# Nanobody replacements at the surface of a DUF6922 protein

An isoleucine on a helix of the target, a DUF6922 domain-containing protein from Bacteroidota, lies at the heart of this binding site. The starting nanobody gathers hydrophobic and aromatic residues around its side chain and forms hydrogen bonds with its backbone.

Target sequence: MSSYFNFIDTKALDKKIRSGEFPFSQKLFWDTAVEKIDLKKNQRYIIERVLTRGFLEDFYMLLQIYTTTEIKEALLKSKELDPKTINFCSNYFNIPKQEMHASSFYN

Starting nanobody (VHH) sequence: QLQLVESGGGLVQAGGSLRLSCTASGSALIMGWFRQGPGKEREFVAYIFTKSGATYYADSVKGRFTISRDNAKNTLYLQMNSLKSEDTAVYYCAARRDLLRGEYVWGKGTRVTVSS

Modelled complex:
Amino acid sequence: MSSYFNFIDTKALDKKIRSGEFPFSQKLFWDTAVEKIDLKKNQRYIIERVLTRGFLEDFYMLLQIYTTTEIKEALLKSKELDPKTINFCSNYFNIPKQEMHASSFYN
Amino acid sequence: QLQLVESGGGLVQAGGSLRLSCTASGSALIMGWFRQGPGKEREFVAYIFTKSGATYYADSVKGRFTISRDNAKNTLYLQMNSLKSEDTAVYYCAARRDLLRGEYVWGKGTRVTVSS
Repeated sequence: MSSYFNFIDTKALDKKIRSGEFPFSQKLFWDTAVEKIDLKKNQRYIIERVLTRGFLEDFYMLLQIYTTTEIKEALLKSKELDPKTINFCSNYFNIPKQEMHASSFYN
Repeated sequence: QLQLVESGGGLVQAGGSLRLSCTASGSALIMGWFRQGPGKEREFVAYIFTKSGATYYADSVKGRFTISRDNAKNTLYLQMNSLKSEDTAVYYCAARRDLLRGEYVWGKGTRVTVSS
């Protein structure tokens, strides 16, 4: 497990996984009913929302649900990333910033 | 509609080893093992996130049991080493297709008896 995640309350996350509870912070999805979110159909939406607005626990769960390839694909195509998210993801996923579409909006 | 079929249970002496298998009829995001001993409630044993391969264990089995998965065969394994009489239980394969709203799907179980 990466050192980024040393401070996560893994017992709380584990309880959610065992019980079938929603694994992400519900406030991330204020614009839709959580019941209508589909992990496959809404993949890019979930990835973008978690990476731009999620807590560290949400990022941890994202890494369990989606492959690195799926996450990188969303990062390359997304126009919704802010500079902080671009910098973090470039370092974490080893993606040159120039390859992320959203980077073209910032000089 | 997701179906789970366990196999590999049996009688084994304390200190011995046994490997359980569970074949799934489709994909799942989480697969795992639970067990229910005589007169006890069903308890968590181990689970794996199928995409990342990250694994989690109950404290009582950590270091003795190993959960793993063959993605090509859609088959879950539980390698049980250094078995104790306390490990005697019906072992259930379990899976979650969707973390958002899905309940666990359960297999019918396979019996493991550890003799002293």

All structures here are computed models of the target with its binder, and all binding outcomes are predictions drawn from them, not measurements. Residues are numbered sequentially along each chain, with no antibody numbering scheme.

The isoleucine is target I17. Around it the site takes in helical D14 and R18, a loop containing G20, a stretch from E35 to L39, and a helical face bearing Y60, M61, Q64 and I65. Each design is made from the template, meaning the best design so far, and compared with it. Replacements carry forward only when their design becomes the template.

## S52N and A54V

Binder S52 rests against target Q64 and hydrogen bonds to it, while binder A54 only grazes it. Replacing them with asparagine and valine is predicted to be severely damaging. The model no longer places the binder reliably. The larger side chains may crowd Q64, but their effects cannot be separated.

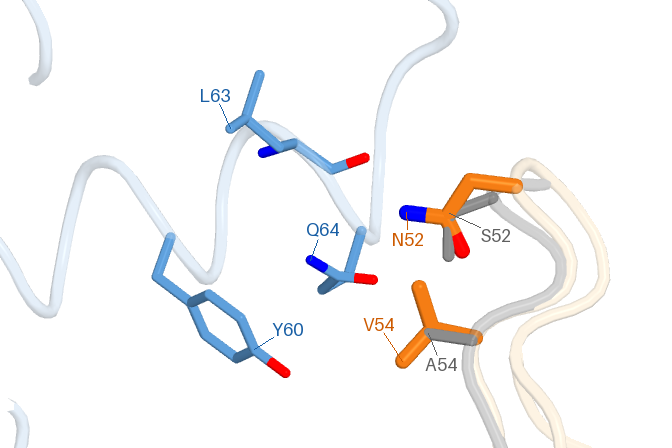
S52N and A54V are laid onto the template's pose near target Y60, L63 and Q64, with old side chains gray, new ones orange and target residues blue. Dashes in these pictures mark polar contacts in a single prediction; the text counts only contacts that most of the models share.

## R101H

Binder R101, in the CDR3 loop, lies against target E35. Histidine here is predicted to be tolerated, with no real gain or loss, so the template keeps arginine. H101 makes no consistent contact with the target, which suggests that the E35 contact contributes little in this template despite the complementary charges.

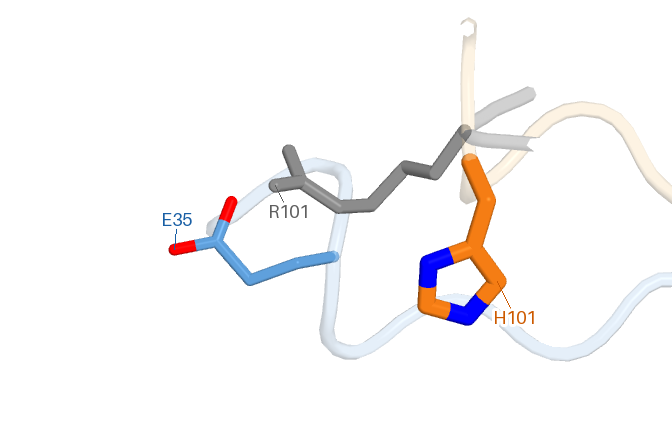
R101H is shown beside target E35.

## K51V and R96V

Binder K51 forms a salt bridge with target E70, and binder R96 leans on target G20 while hydrogen bonding to the backbones of I17 and G20. Valine at both positions is predicted to do heavy damage. No dependable binding arrangement emerges. A short, nonpolar side chain can supply neither the charge nor the hydrogen bonds, and either loss could be responsible.

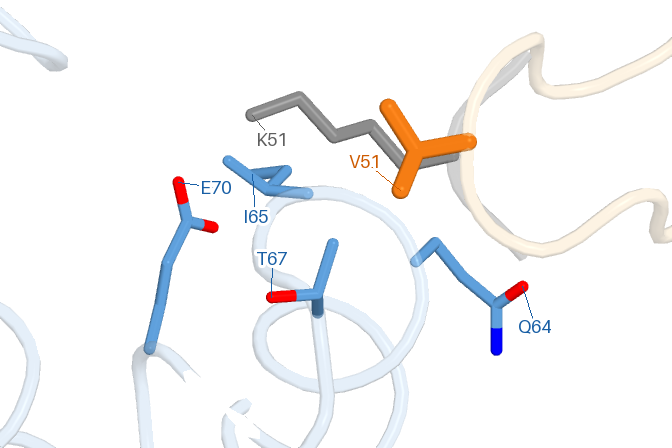
K51V is overlaid on the template's pose with target Q64, I65, T67 and E70.

## Y47H

Binder Y47, in the framework, hydrogen bonds to target D14 and sits against D14 and I17. The prediction for histidine is strongly damaging, and the binder's position becomes uncertain. Histidine is aromatic and polar too, but it is probably too short to reach the aspartate while covering the isoleucine.

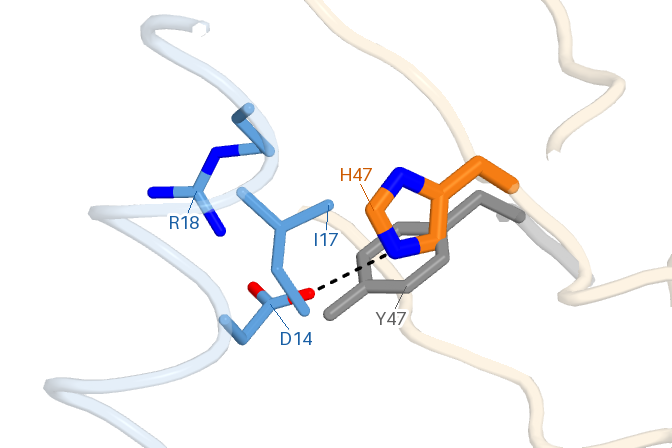
Y47H appears with target D14, I17 and R18.

## G102E

Binder G102, in CDR3, makes only glancing contact with target G20. Putting glutamate in its place is predicted to be highly damaging. The modeled complex is unreliable, and so faint an original contact does not explain why. The loop may need a backbone shape that glycine permits, or a negative charge may be unwelcome near the target's acidic residues.

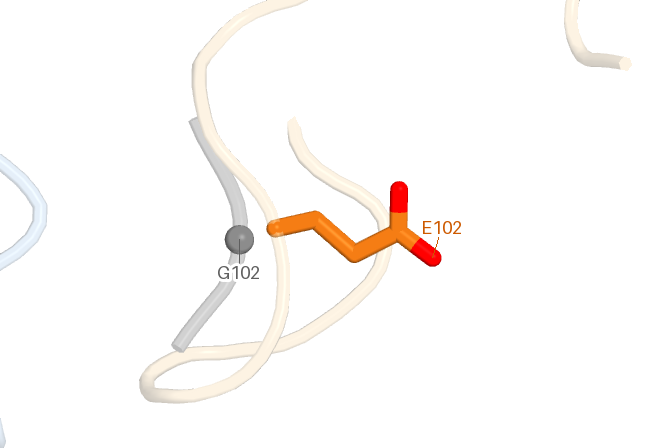
G102E is laid onto the template's pose, with no target residue close enough to be drawn.

## Y47G and Y104W

This design puts glycine in place of binder Y47, the partner of target D14 and I17, and tryptophan in place of binder Y104, which hydrogen bonds to the I17 backbone and touches target R18. Together the replacements are predicted to be very damaging, leaving no trustworthy contacts to inspect. Glycine removes a whole ring, and tryptophan trades a hydroxyl for bulk. Either could disturb the fit around I17.

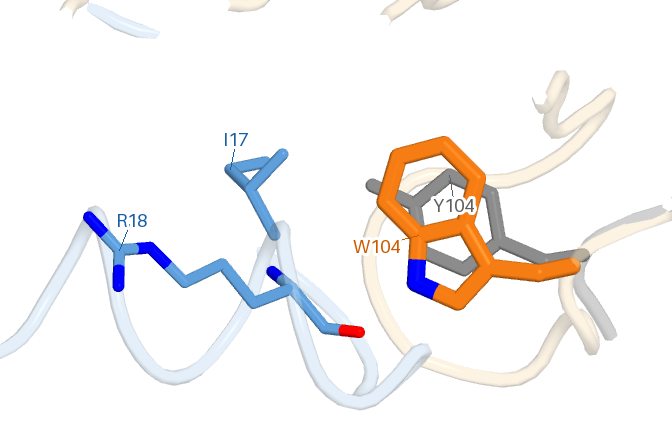
Y104W is superimposed on the template's pose next to target I17 and R18.

## L29W and A54N

Binder L29, in CDR1, only brushes target L39 and I65, and binder A54, in CDR2, scarcely reaches target Q64. Tryptophan and asparagine at these positions are predicted to be advantageous, and this design becomes the template.

W29 lies against target L39, K40, I65 and Y66, and N54 hydrogen bonds to Q64. Elsewhere, binder S52 shifts its hydrogen bond to the Q64 backbone, and binder L99 loses contact with target P23. The broad indole plausibly covers hydrophobic surface that leucine could hardly reach, while the asparagine amide suits a glutamine partner. Because they arrive together, neither can be given the credit.

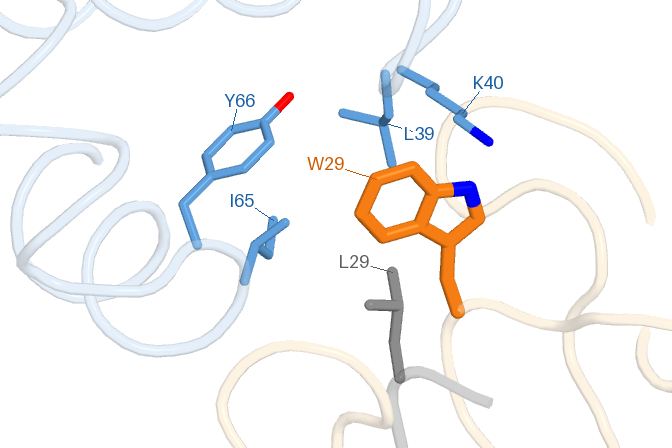
L29W is shown among target L39, K40, I65 and Y66.

## R96S

In this template, binder R96 lies along target G20 and hydrogen bonds to its backbone. Shortening it to serine is predicted to be severely damaging. The binder has no well-defined placement afterward. Serine can donate a hydrogen bond, so the likely problem is reach: arginine carries its donors on a long arm that extends to the target loop.

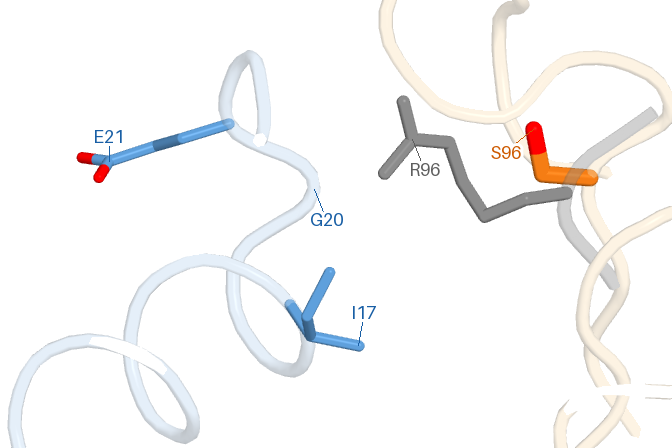
R96S is laid onto the template's pose near target I17, G20 and E21.

## Y104L

Binder Y104 now contacts target G20 and still hydrogen bonds to the I17 backbone. Leucine in its place is predicted to cause major damage, and the model cannot settle on a complex. Leucine retains hydrophobic character but lacks both the ring and the hydroxyl, so loss of the backbone hydrogen bond is a plausible cause.

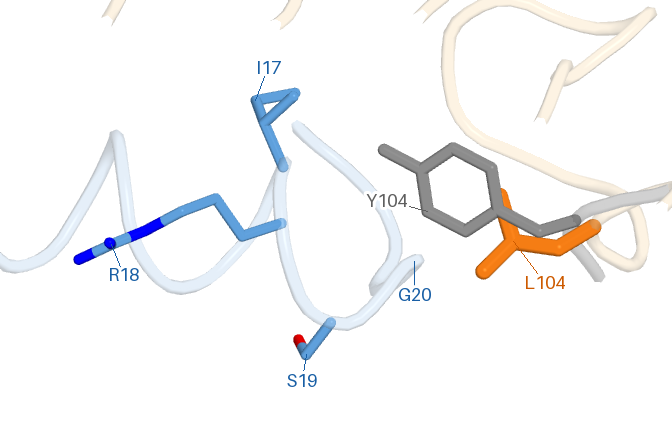
Y104L is overlaid on the template's pose with target I17, R18, S19 and G20.

## L99V

Binder L99, in CDR3, nestles against target L39 and I65. Replacement with the smaller valine is predicted to be advantageous, and V99 joins W29 and N54 in the template.

V99 itself only skims target I37, D38 and L39, and the new interactions appear elsewhere. Binder D98 comes to rest on L39, the backbone of binder Y57 hydrogen bonds to target R18, and binder S52 returns its hydrogen bond from the backbone of Q64 to the side chain. A shorter residue may let the binder seat more closely, especially with W29 already occupying the surface of L39 and I65.

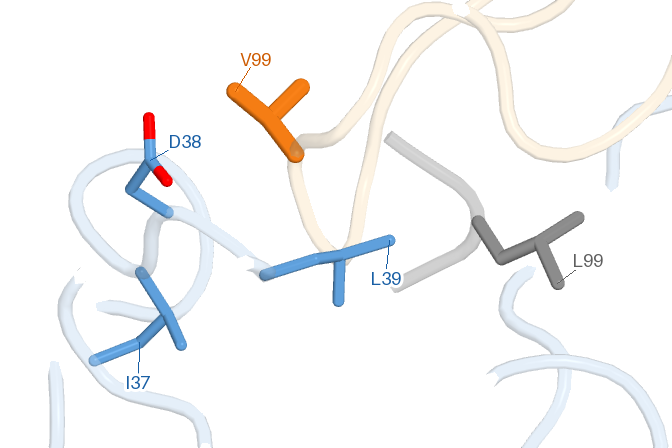
L99V is shown with target I37, D38 and L39, with the previous binder laid onto the new pose.

## Y47H with W29, N54 and V99 in place

Binder Y47 here touches target R18 as well as D14 and I17, and keeps its hydrogen bond to D14. In this setting, too, histidine is predicted to be strongly damaging. No credible docking remains, which suggests that the changes elsewhere cannot make up for tyrosine's reach and surface.

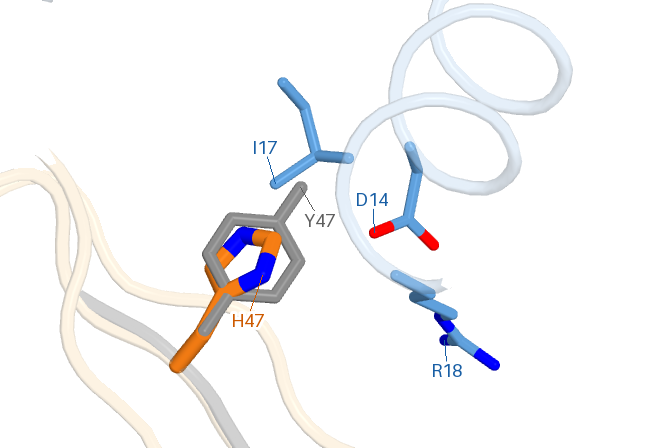
Y47H is superimposed on the template's pose beside target D14, I17 and R18.

## Y104F

Phenylalanine removes only the hydroxyl of binder Y104, the residue that hydrogen bonds to the target I17 backbone and rests on G20. The replacement is predicted to be highly damaging, with no secure placement of the binder. Since the ring is retained, this points to the hydroxyl and its hydrogen bond, a reading that also fits the leucine result.

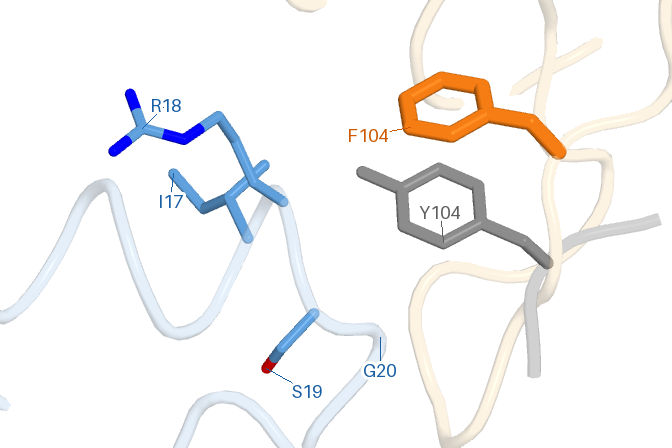
Y104F appears with target I17, R18, S19 and G20.

## F49R and Y104Q

Binder F49 sits among target I17, M61 and Q64, while binder Y104 meets G20 and the I17 backbone. Exchanging them for arginine and glutamine is predicted to be very damaging. The resulting complex is too uncertain to interpret. Arginine would bring charge into a largely hydrophobic patch, and glutamine may fall short of tyrosine's hydrogen bond partner, but the design isolates neither effect.

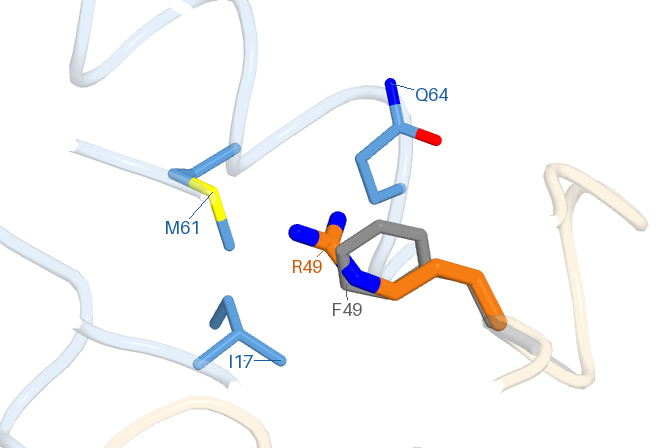
F49R is laid onto the template's pose among target I17, M61 and Q64.

## F49M

Methionine replaces the ring of binder F49, which spans target I17, M61 and Q64, with a flexible nonpolar chain. Severe damage is predicted, and the binder loses its defined position. Hydrophobicity alone appears insufficient here. A flat, rigid ring probably fills the space between these helical residues more completely.

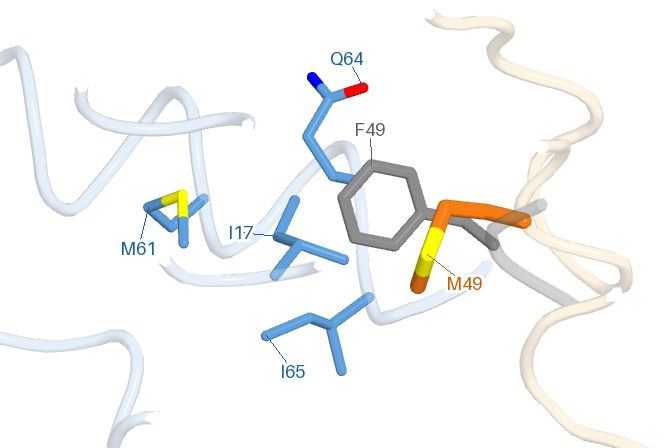
F49M is shown with target I17, M61, Q64 and I65.

## F49N and Y56F

Binder F49, against target I17, M61 and Q64, becomes asparagine, and binder Y56, which hydrogen bonds to target Y60, becomes phenylalanine. The pair is predicted to be heavily damaging and yields no reliable complex. Given the methionine result, losing the F49 ring could be enough, so the value of the Y56 hydroxyl remains unknown.

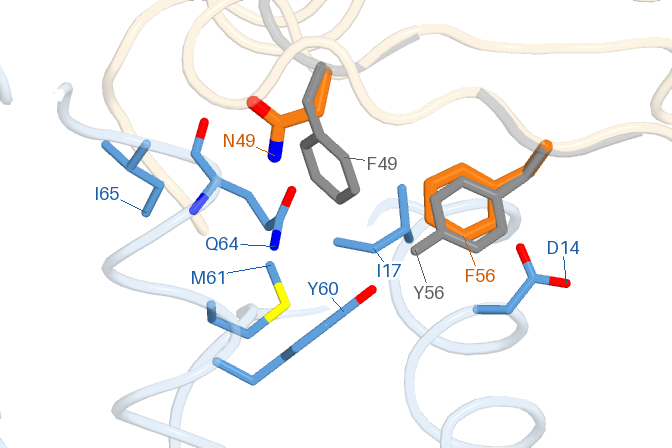
F49N and Y56F are overlaid on the template's pose with target D14, I17, Y60, M61, Q64 and I65.

## S52Y

Binder S52 touches target Q64 and shares a hydrogen bond with it. Tyrosine at this position is predicted to be strongly damaging. The model finds no convincing way to seat the binder. Both residues have a hydroxyl, but tyrosine's sits beyond a bulky ring that probably does not fit against the helix. Limited room would also be consistent with the earlier design containing S52N.

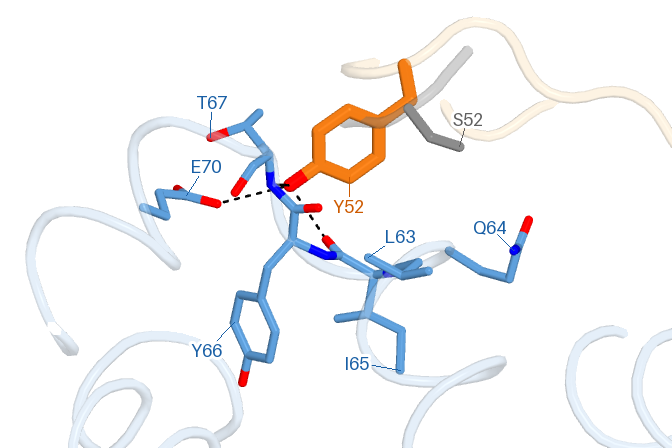
S52Y appears beside target L63, Q64, I65, Y66, T67 and E70.

## D98Y

Binder D98 rests on target L39, and their backbones share a hydrogen bond. Tyrosine is predicted to be damaging, though less drastically than the replacements that leave the binder unplaced, and the template keeps aspartate.

Y98 merely grazes target I37. Binder V99 now lies against L39, binder R101 hydrogen bonds to the target E35 backbone, and binder S52 switches to the Q64 backbone. Binder W29 and F49 both lose contact with target M61. The large ring probably displaces CDR3, breaking the backbone pairing with L39 and loosening the hydrophobic center.

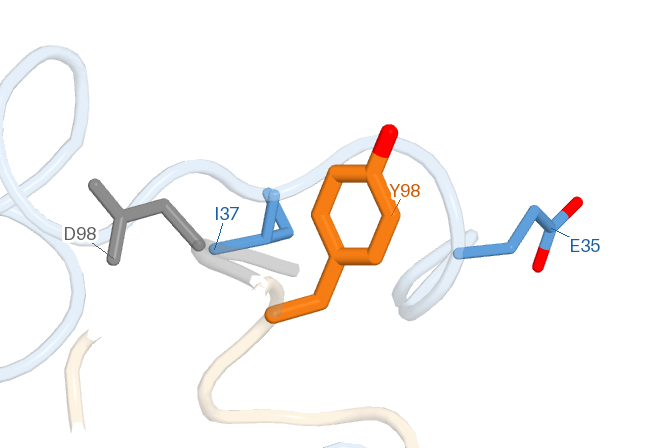
D98Y is shown with target E35 and I37, with the previous binder laid onto the new pose.

## L29W, A54N and L99V together

The best design overall carries L29W, A54N and L99V. Relative to the starting nanobody, the combination is predicted to be highly advantageous, although confidence in the modeled interface is only moderate.

Final nanobody sequence: QLQLVESGGGLVQAGGSLRLSCTASGSAWIMGWFRQGPGKEREFVAYIFTKSGNTYYADSVKGRFTISRDNAKNTLYLQMNSLKSEDTAVYYCAARRDVLRGEYVWGKGTRVTVSS

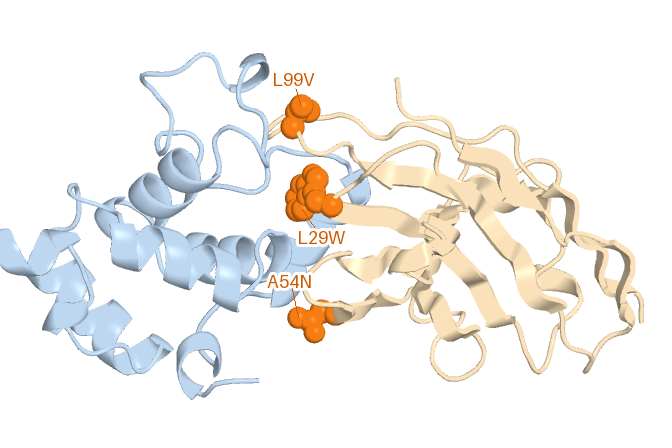
The whole final complex is shown with the target pale blue, the binder pale orange and the side chains from L29W, A54N and L99V as orange spheres.

The predictions favor a binder that surrounds target I17 with aromatic rings and hydrogen bonds to the nearby backbone. That means tyrosine at binder position 47 to reach target D14, phenylalanine at 49 between I17 and M61, tyrosine at 104 with its hydroxyl on the I17 backbone, and a long donor, arginine, at 96 for the backbones of G20 and E21.

Around this center, they favor binder W29 over the hydrophobic surface at target L39, M61 and I65, together with N54 and a small, polar S52 facing target Q64. In CDR3, they prefer valine to leucine at 99, with D98 lying along target L39. Binder L100 fills a hydrophobic patch that includes target F22, F24 and F29, and binder K51 pairs with target E70, but neither is tested alone. Position 101 accepts histidine in the starting template.

The predictions argue against bulk at binder positions 52 and 98, glutamate in place of G102, shortening R96, and even conservative replacements of Y47, F49 or Y104.